Mutating a minibinder against a bacterial AB hydrolase-1 domain-containing protein

The starting design was a 72-residue minibinder with this sequence: MENNEELYKNPNVKKLLNFGEIVLAFEDDDYIYVAVKTEKGFFVLIQIDKKTGILSLLFVAKNEEELKKKLQ

Its target was a bacterial AB hydrolase-1 domain-containing protein, or possibly one domain of it: MATFVLVHGGGHGGWCYQKVARRLRAAGREVHCPTLTGLGERAHLLNADIDLDTHIQDVVALMTFEGLEDVILVGHSYGGMVITGVADRVAERIRELVYLDAAHPRGGESLEILAPAQMEPTRAMGRTVDGIELVMWPFPGMAGFFGITDPADVAWTEARLTPHPWKCFGQPLRLENGDAAFRLPRTNINCTHALQNSPDEARARQLEGHRNFEIDTGHDLMITEPEAVATMLLEVAG

Predicted starting complex, target first:
């Protein structure tokens, strides 16, 4: 029976998967929702050295120390950068990658390059605090940025978002093992409006894989539609 | 767009001081609009829903000239 590892996106934490994880666990699945170093409930660990490689190592270490095998590795948004790097390092532990409205990088690409329309205003609202350039989540308009419309969900998410080092978004993804990450089965779960509004090249990238789902909801789909997301993830698991 | 400094007293407008200097605020029947000059010198236009208090980012402008152009 496959194990789920759910990797959050920018400014979030394992907390964002609470409702999805509850549904997967109720279906008898083992679920891990790591919080990446320096974020969420681990914000006290924030430092100037945290970058994309730090976050890749967080997940590699989780999988290695927990002895996880046959993993369905899920990444949301920025988490697509992380899971692609993880797959490069430990492909043998992974059954399938799931990109949950997420970045689809190749080696040498950064989130900044892949999603300039989203990342330019994000950086513009950033601050440097103790020598660390940060994206200052929660920022004004985060509801629109993350596609959350229910006021209770907005308040719940706003209370839990934390600043994120810009270095994670500007750093190119380093791949060490050829095309190992790209040989794995890949499922994509994309938000309908975001997909439809993407330029042709970006849209084609978001659809690369053997299975594609669409859902008409906001970017934070694990919060806005947790039942539908959990159902799709269970279908991936079989 | 005439600056309405009475809007600076609004609690949701005051929250924006954490992100920069408020340089303009105005309203229509349903929304308050606030332009903020960020620490990095960019200008962001924020829309605040009067009923819900939900903030939406409408655009980012690189400088004051672009801000004025986009407000038209």
């Amino acid at each position: 029976m496959a194990t789920f590892v759910l990797v959050h996106g920018g400014g979030h934490g394992g907390w964002c998967y609470q409702k999805v994880a509850r549904r997967l666990r109720a279906a008898g699945r083992e679920v891990h929702c790591p919080t990446l170093t320096g974020l969420g409930e681990r914000a006290h660990l924030l430092n100037a050295d945290i970058d994309l490689d730090t976050h890749i190592q967080d997940v590699v270490a989780l999988m290695t120390f927990e002895g996880l095998e046959d993993v369905i590795l899920v990444g949301h948004s920025y988490g697509g950068m992380v899971i692609t790097g993880v797959a490069d390092r430990v492909a043998e532990r992974i059954r399938e990658l799931v990109y949950l409205d997420a970045a689809h990088p190749r080696g040498g690409e950064s989130l900044e390059i892949l999603a300039p329309a989203q990342m330019e205003p994000t950086r513009a609202m950033g601050r440097t605090v103790d020598g660390i350039e940060l994206v200052m989540w929660p920022f004004p308009g985060m509801a629109g940025f993350f596609g959350i419309t229910d006021p209770a969900d907005v308040a719940w998410t706003e209370a839990r978002l934390t600043p994120h080092p810009w270095k994670c978004f500007g750093q190119p993804l380093r791949l060490e093992n050829g095309d190992a990450a790209f040989r794995l089965p890949r499922t994509n779960i994309n938000c309908t409006h975001a997909l439809q509004n993407s330029p042709d090249e970006a849209r084609a990238r978001q659809l690369e894989g053997h299975r594609n789902f669409e859902i008409d909801t906001g970017h934070d789909l694990m919060i806005t539609e947790p039942e539908a997301v959990a159902t799709m993830l269970l279908e991936v698991a079989g | 767009m005439e600056n309405n400094e009475e809007l600076y007293k609004n609690p949701n407008v005051k929250k924006l001081l954490n992100f920069g200097e408020i340089v303009l605020a105005f309203e229509d029947d349903d929304y308050i609009y606030v332009a903020v000059k960020t620490e990095k010198g960019f200008f962001v236009l924020i829309q605040i829903d009067k009923k819900t208090g939900i903030l939406s980012l409408l655009f980012v402008a690189k400088n004051e000239e672009e801000l004025k152009k986009k407000l038209q």

All structures and outcomes here were computed by prediction, not measured, and real binding may differ.

The binder began with a helix and several strands lying against the target. Its L16, F19, I46 and L55 gathered around target P140, while its F42, V44, L57 and V60 covered a helical patch formed by target P121, A124 and M125. Binder T38, E39 and K40 hydrogen-bonded to the target backbone, and K40 also formed a salt bridge with target E133. This design was the first reference.

Trial 1 made F19->I in helix 2 and V44->F in strand 3. The predicted interaction with the target suffered. Binder F19 had rested against target F139 and P140, and V44 against target M125. The variant could not be placed reliably, so a missing ring at 19 and crowding at 44 were only possible explanations.

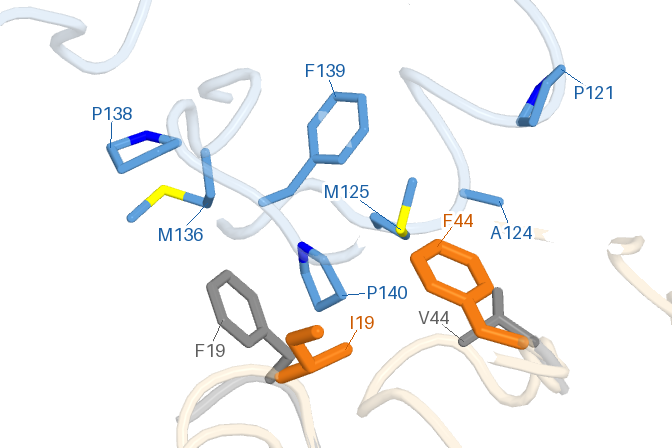
F19->I and V44->F laid onto the earlier pose near target M125, F139 and P140, with old side chains gray, new ones orange and target residues blue. Each close-up shows one of several predicted models, with close polar atoms joined by dashes; the text counts only contacts that most of the models share.

Trial 2 made V44->E and, in strand 4, L55->F. Predicted affinity came out behind the reference. The original side chains had met target M125 and P140, respectively, but no trustworthy arrangement emerged for their replacements. Burying a carboxylate beside methionine may have been costly, although the phenylalanine could also have contributed.

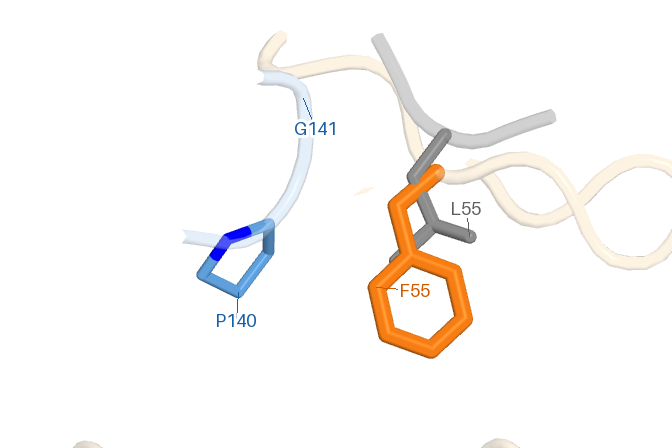
L55->F beside target P140 and G141.

Trial 3 made T38->K in strand 2 and E39->L in the following loop, yielding a binder expected to grip less firmly. T38 and E39 had hydrogen-bonded to the backbone of target A124 and T128, respectively. The new placement was uncertain, but leucine's side chain cannot hydrogen-bond, and lysine is a poor geometric match for threonine.

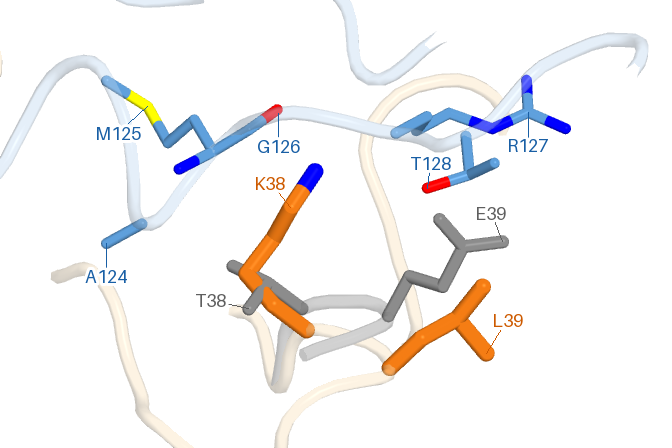
T38->K and E39->L laid onto the earlier pose near target A124, R127 and T128.

Trial 4 made L57->H and V60->M, both in strand 4. The modelled interaction weakened. L57 had leaned on target M125, and V60 on target P121 and A124. A polar ring or a longer side chain may have suited this nonpolar patch poorly, though there was no dependable structure to check.

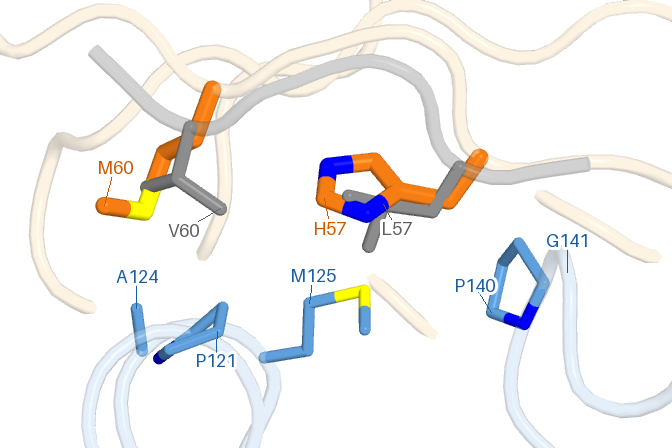
L57->H and V60->M near target P121, A124 and M125.

Trial 5 made L55->K and S56->E in strand 4. Predicted affinity came out ahead, and the variant became the reference. K55 kept leucine's contact with target P140, plausibly through its hydrocarbon stem. E56 grazed target G141, as serine had, and also G144. These small differences did not clearly explain the gain.

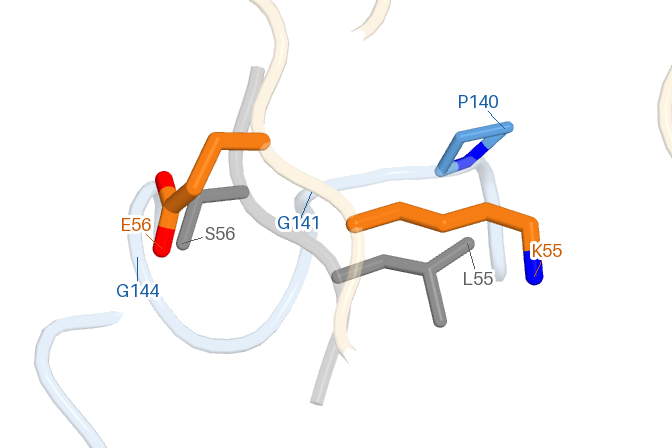
L55->K and S56->E near target P140, G141 and G144.

Trial 6 made F19->M and V60->A, giving a binder predicted to hold less firmly than the reference. F19 had touched target M125, F139 and P140, and V60 target P121 and A124. The variant found no convincing position. Either mutation might have removed useful nonpolar surface.

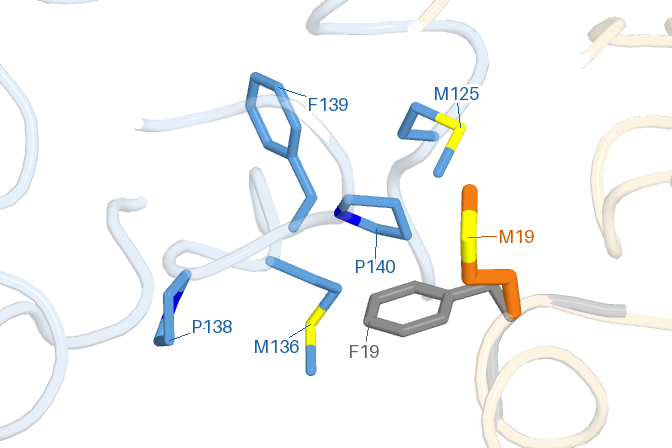
F19->M laid onto the earlier pose near target M125, F139 and P140.

Trial 7 made N12->S in helix 2 and F42->R in strand 3. The computed interaction benefited, and both mutations were carried forward. Position 12 had no stable target contact before or after, and R42 lay against target A124 as phenylalanine had. Attraction to the nearby acidic target E120 was conceivable, but the contacts at this stage did not establish it.

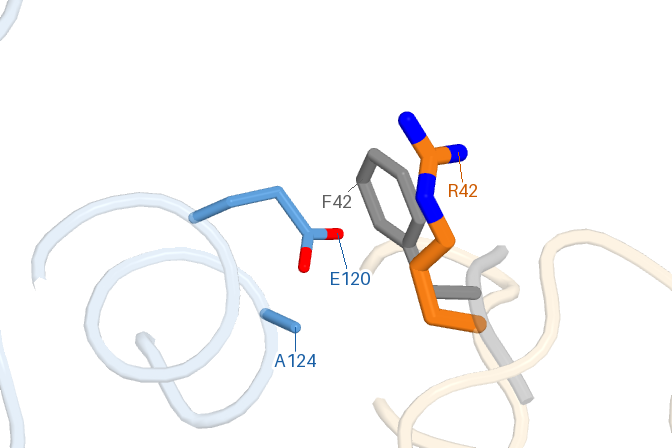
F42->R beside target E120 and A124.

Trial 8 made F19->M and, in helix 3, K68->Y. Predicted affinity fell behind the reference. M19 retained target M125 and P140 but lost the ring's contacts with target M136 and F139. Neither residue at 68 engaged the target steadily, which made position 19 the likelier cause without proving it.

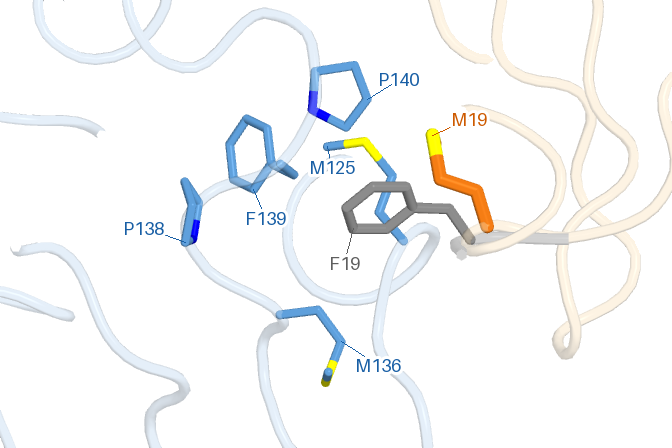
F19->M near target M125, M136, F139 and P140.

Trial 9 made K15->V in helix 2 and V60->A. The resulting binder was predicted to grip far more firmly and became the reference. K15 had lacked a lasting contact, whereas V15 nestled against target F139 and P140. A60 kept target E120 and P121 but let go of A124.

The binder also shifted. Its N18 reached target F139, T38 reached target M125, and K40 gained a hydrogen bond to the backbone of target R123. Binder L16 and F19 left target P140, and E39 lost its bond to target T128. A nonpolar side chain at 15 and less bulk at 60 may together have allowed a better seating, but their shares could not be separated.

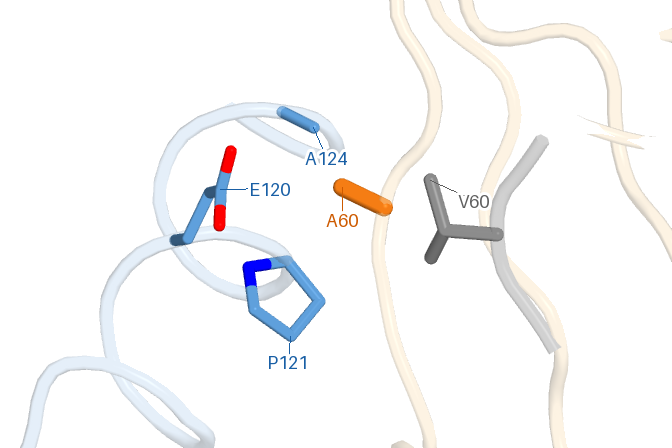
V60->A beside target E120, P121 and A124.

Trial 10 made M1->Y at the amino terminus and K37->Y in strand 2. The predicted interaction suffered greatly. Neither position contacted the target consistently in either design, so the effect appeared indirect. The binder moved, returning L16 and F19 to target P140 while separating V15 from target P140, N18 from target F139 and T38 from target M125.

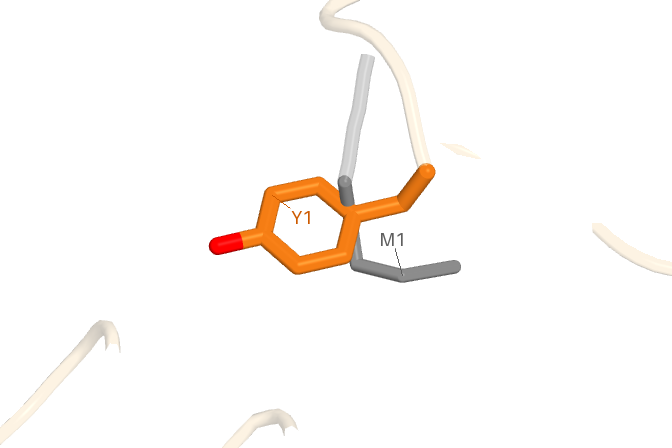
M1->Y with the old binder laid onto the new pose and no target residue close enough to draw.

Trial 11 made F19->M and, in strand 4, G53->K. Computed affinity came out far behind the reference. M19 kept target M125 and F139 and added F145, while position 53 traded a faint contact with target G144 for one with T149. Elsewhere, binder T38 no longer nestled against target A124, and K40 lost its salt bridge to target E133. Those losses may have outweighed the added contact.

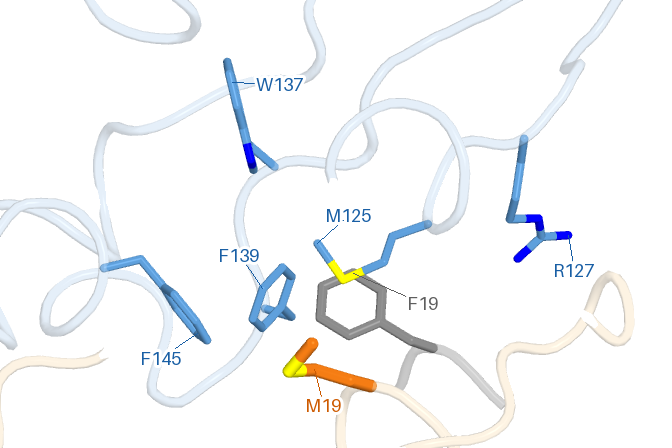
F19->M near target M125, F139 and F145.

Trial 12 made E56->D and L57->V, yielding a much looser predicted grip. D56 still skimmed target F145 but no longer H193. L57 had spanned target P121, M125 and F145, whereas valine reached only P121. Binder I46 also lost target F145, and V15 lost target P140. Shortening position 57 probably left the hydrophobic patch underfilled, though that mutation was not tested alone.

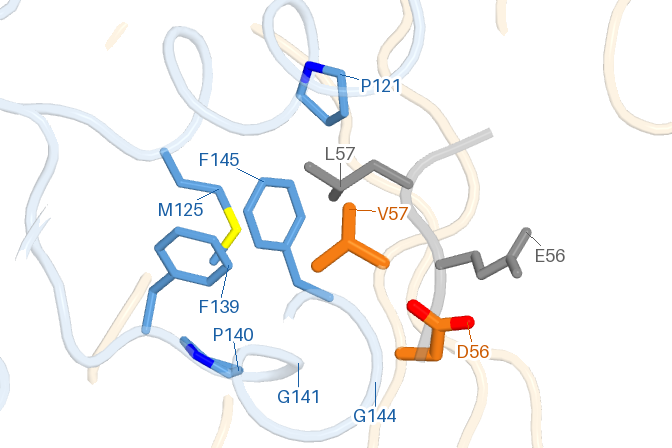
E56->D and L57->V near target P121, M125 and F145.

Trial 13 made F19->M and, in strand 3, I46->V. The modelled interaction deteriorated sharply. V46 still met target F145, and M19 again added it. Binder K40 gained a bond to the backbone of target G126 but lost its salt bridge, and T38 again lost its packing against target A124. The repetition suggested that methionine at 19 disturbed this neighbouring segment.

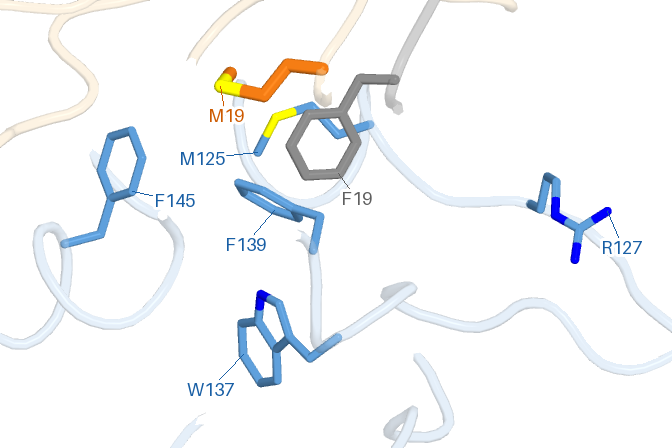
F19->M among target M125, R127, F139 and F145.

Trial 14 made F19->M and K55->Y. Predicted affinity trailed the reference by a wide margin. Y55 preserved the backbone-to-backbone bond with target G144 and the contact with F145, but lacked lysine's hydrogen bond to the backbone of target G141. M19 behaved as before, and binder T38 again lost its packing against target A124. Either mutation could have been responsible.

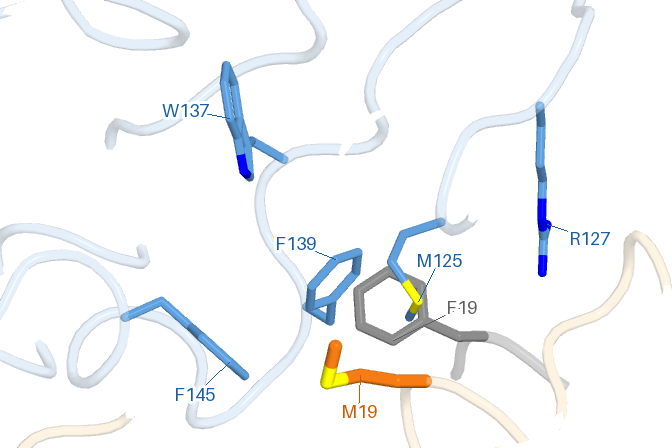
F19->M with target M125, W137, F139 and F145.

Trial 15 made K55->L and E56->K, giving a binder expected to hold far less firmly. The backbone pairing at 55 moved from target G144 to G141, and leucine lay against target G141 and M142 instead of F145. K56 made no persistent contact. Binder I46 lost target F145 and N18 lost target F139, consistent with a less favorable alignment of strand 4 along the target loop.

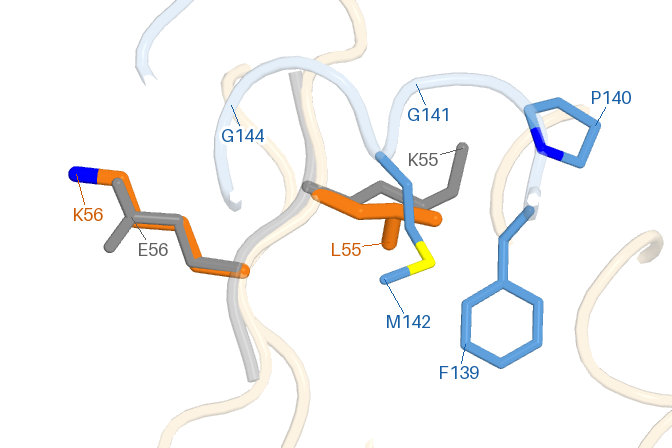
K55->L and E56->K near target G141, M142 and G144, with the old binder laid onto the new pose.

Trial 16 made E56->S and L57->P. The predicted interaction suffered badly. S56 settled against target G144, while P57 kept target M125 and F145 but exchanged P121 for G141. The binder shifted, and its N18, T38 and V44 lost target F139, M125 and P121, respectively. Proline lacks a backbone amide hydrogen and may have distorted the strand.

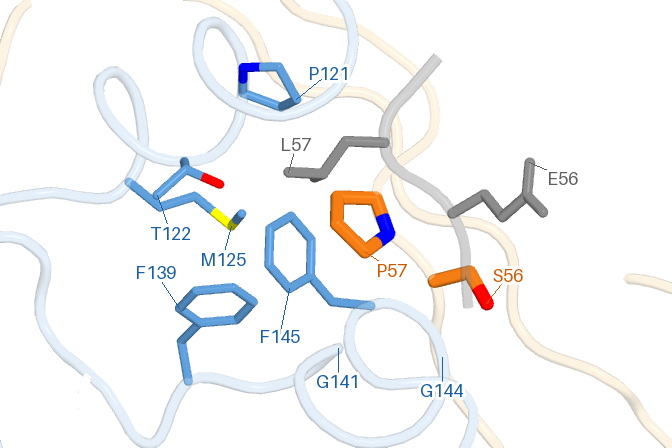
E56->S and L57->P near target P121, M125, G144 and F145.

The best design overall came from trial 9 and was predicted to bind far better than the start, with a confidently modelled interface. It carried N12->S, K15->V, F42->R, L55->K, S56->E and V60->A: MENNEELYKNPSVKVLLNFGEIVLAFEDDDYIYVAVKTEKGRFVLIQIDKKTGIKELLFAAKNEEELKKKLQ

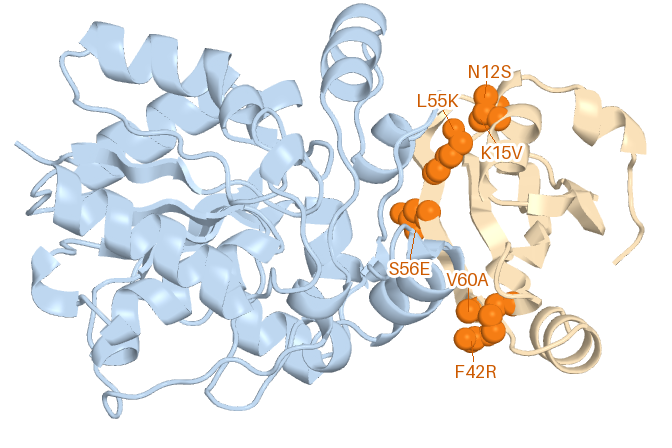
The whole final complex, with the target pale blue, the binder pale orange and side chains that differ from the start as orange spheres.

For this target, the predictions favored hydrophobic coverage of P121, M125, F139, P140 and F145. The binder supplied it with V15, L16 and an aromatic F19 on the helix, and aliphatic V44, I46 and L57 on the strands. A small A60 was favored when introduced with V15, but not with M19. Polar contacts lined the edges: binder T38, K40 and K55 hydrogen-bonded to the target backbone, and binder E39, K40 and R42 formed salt bridges with target R127, E133 and E120, respectively.

The predictions disfavored variants that replaced binder F19 or L57, put bulk or charge at 44, changed T38 and E39, altered the K55 and E56 pair, or placed tyrosines at 1 and 37. Because mutations always came in twos, each single-position preference remained an inference.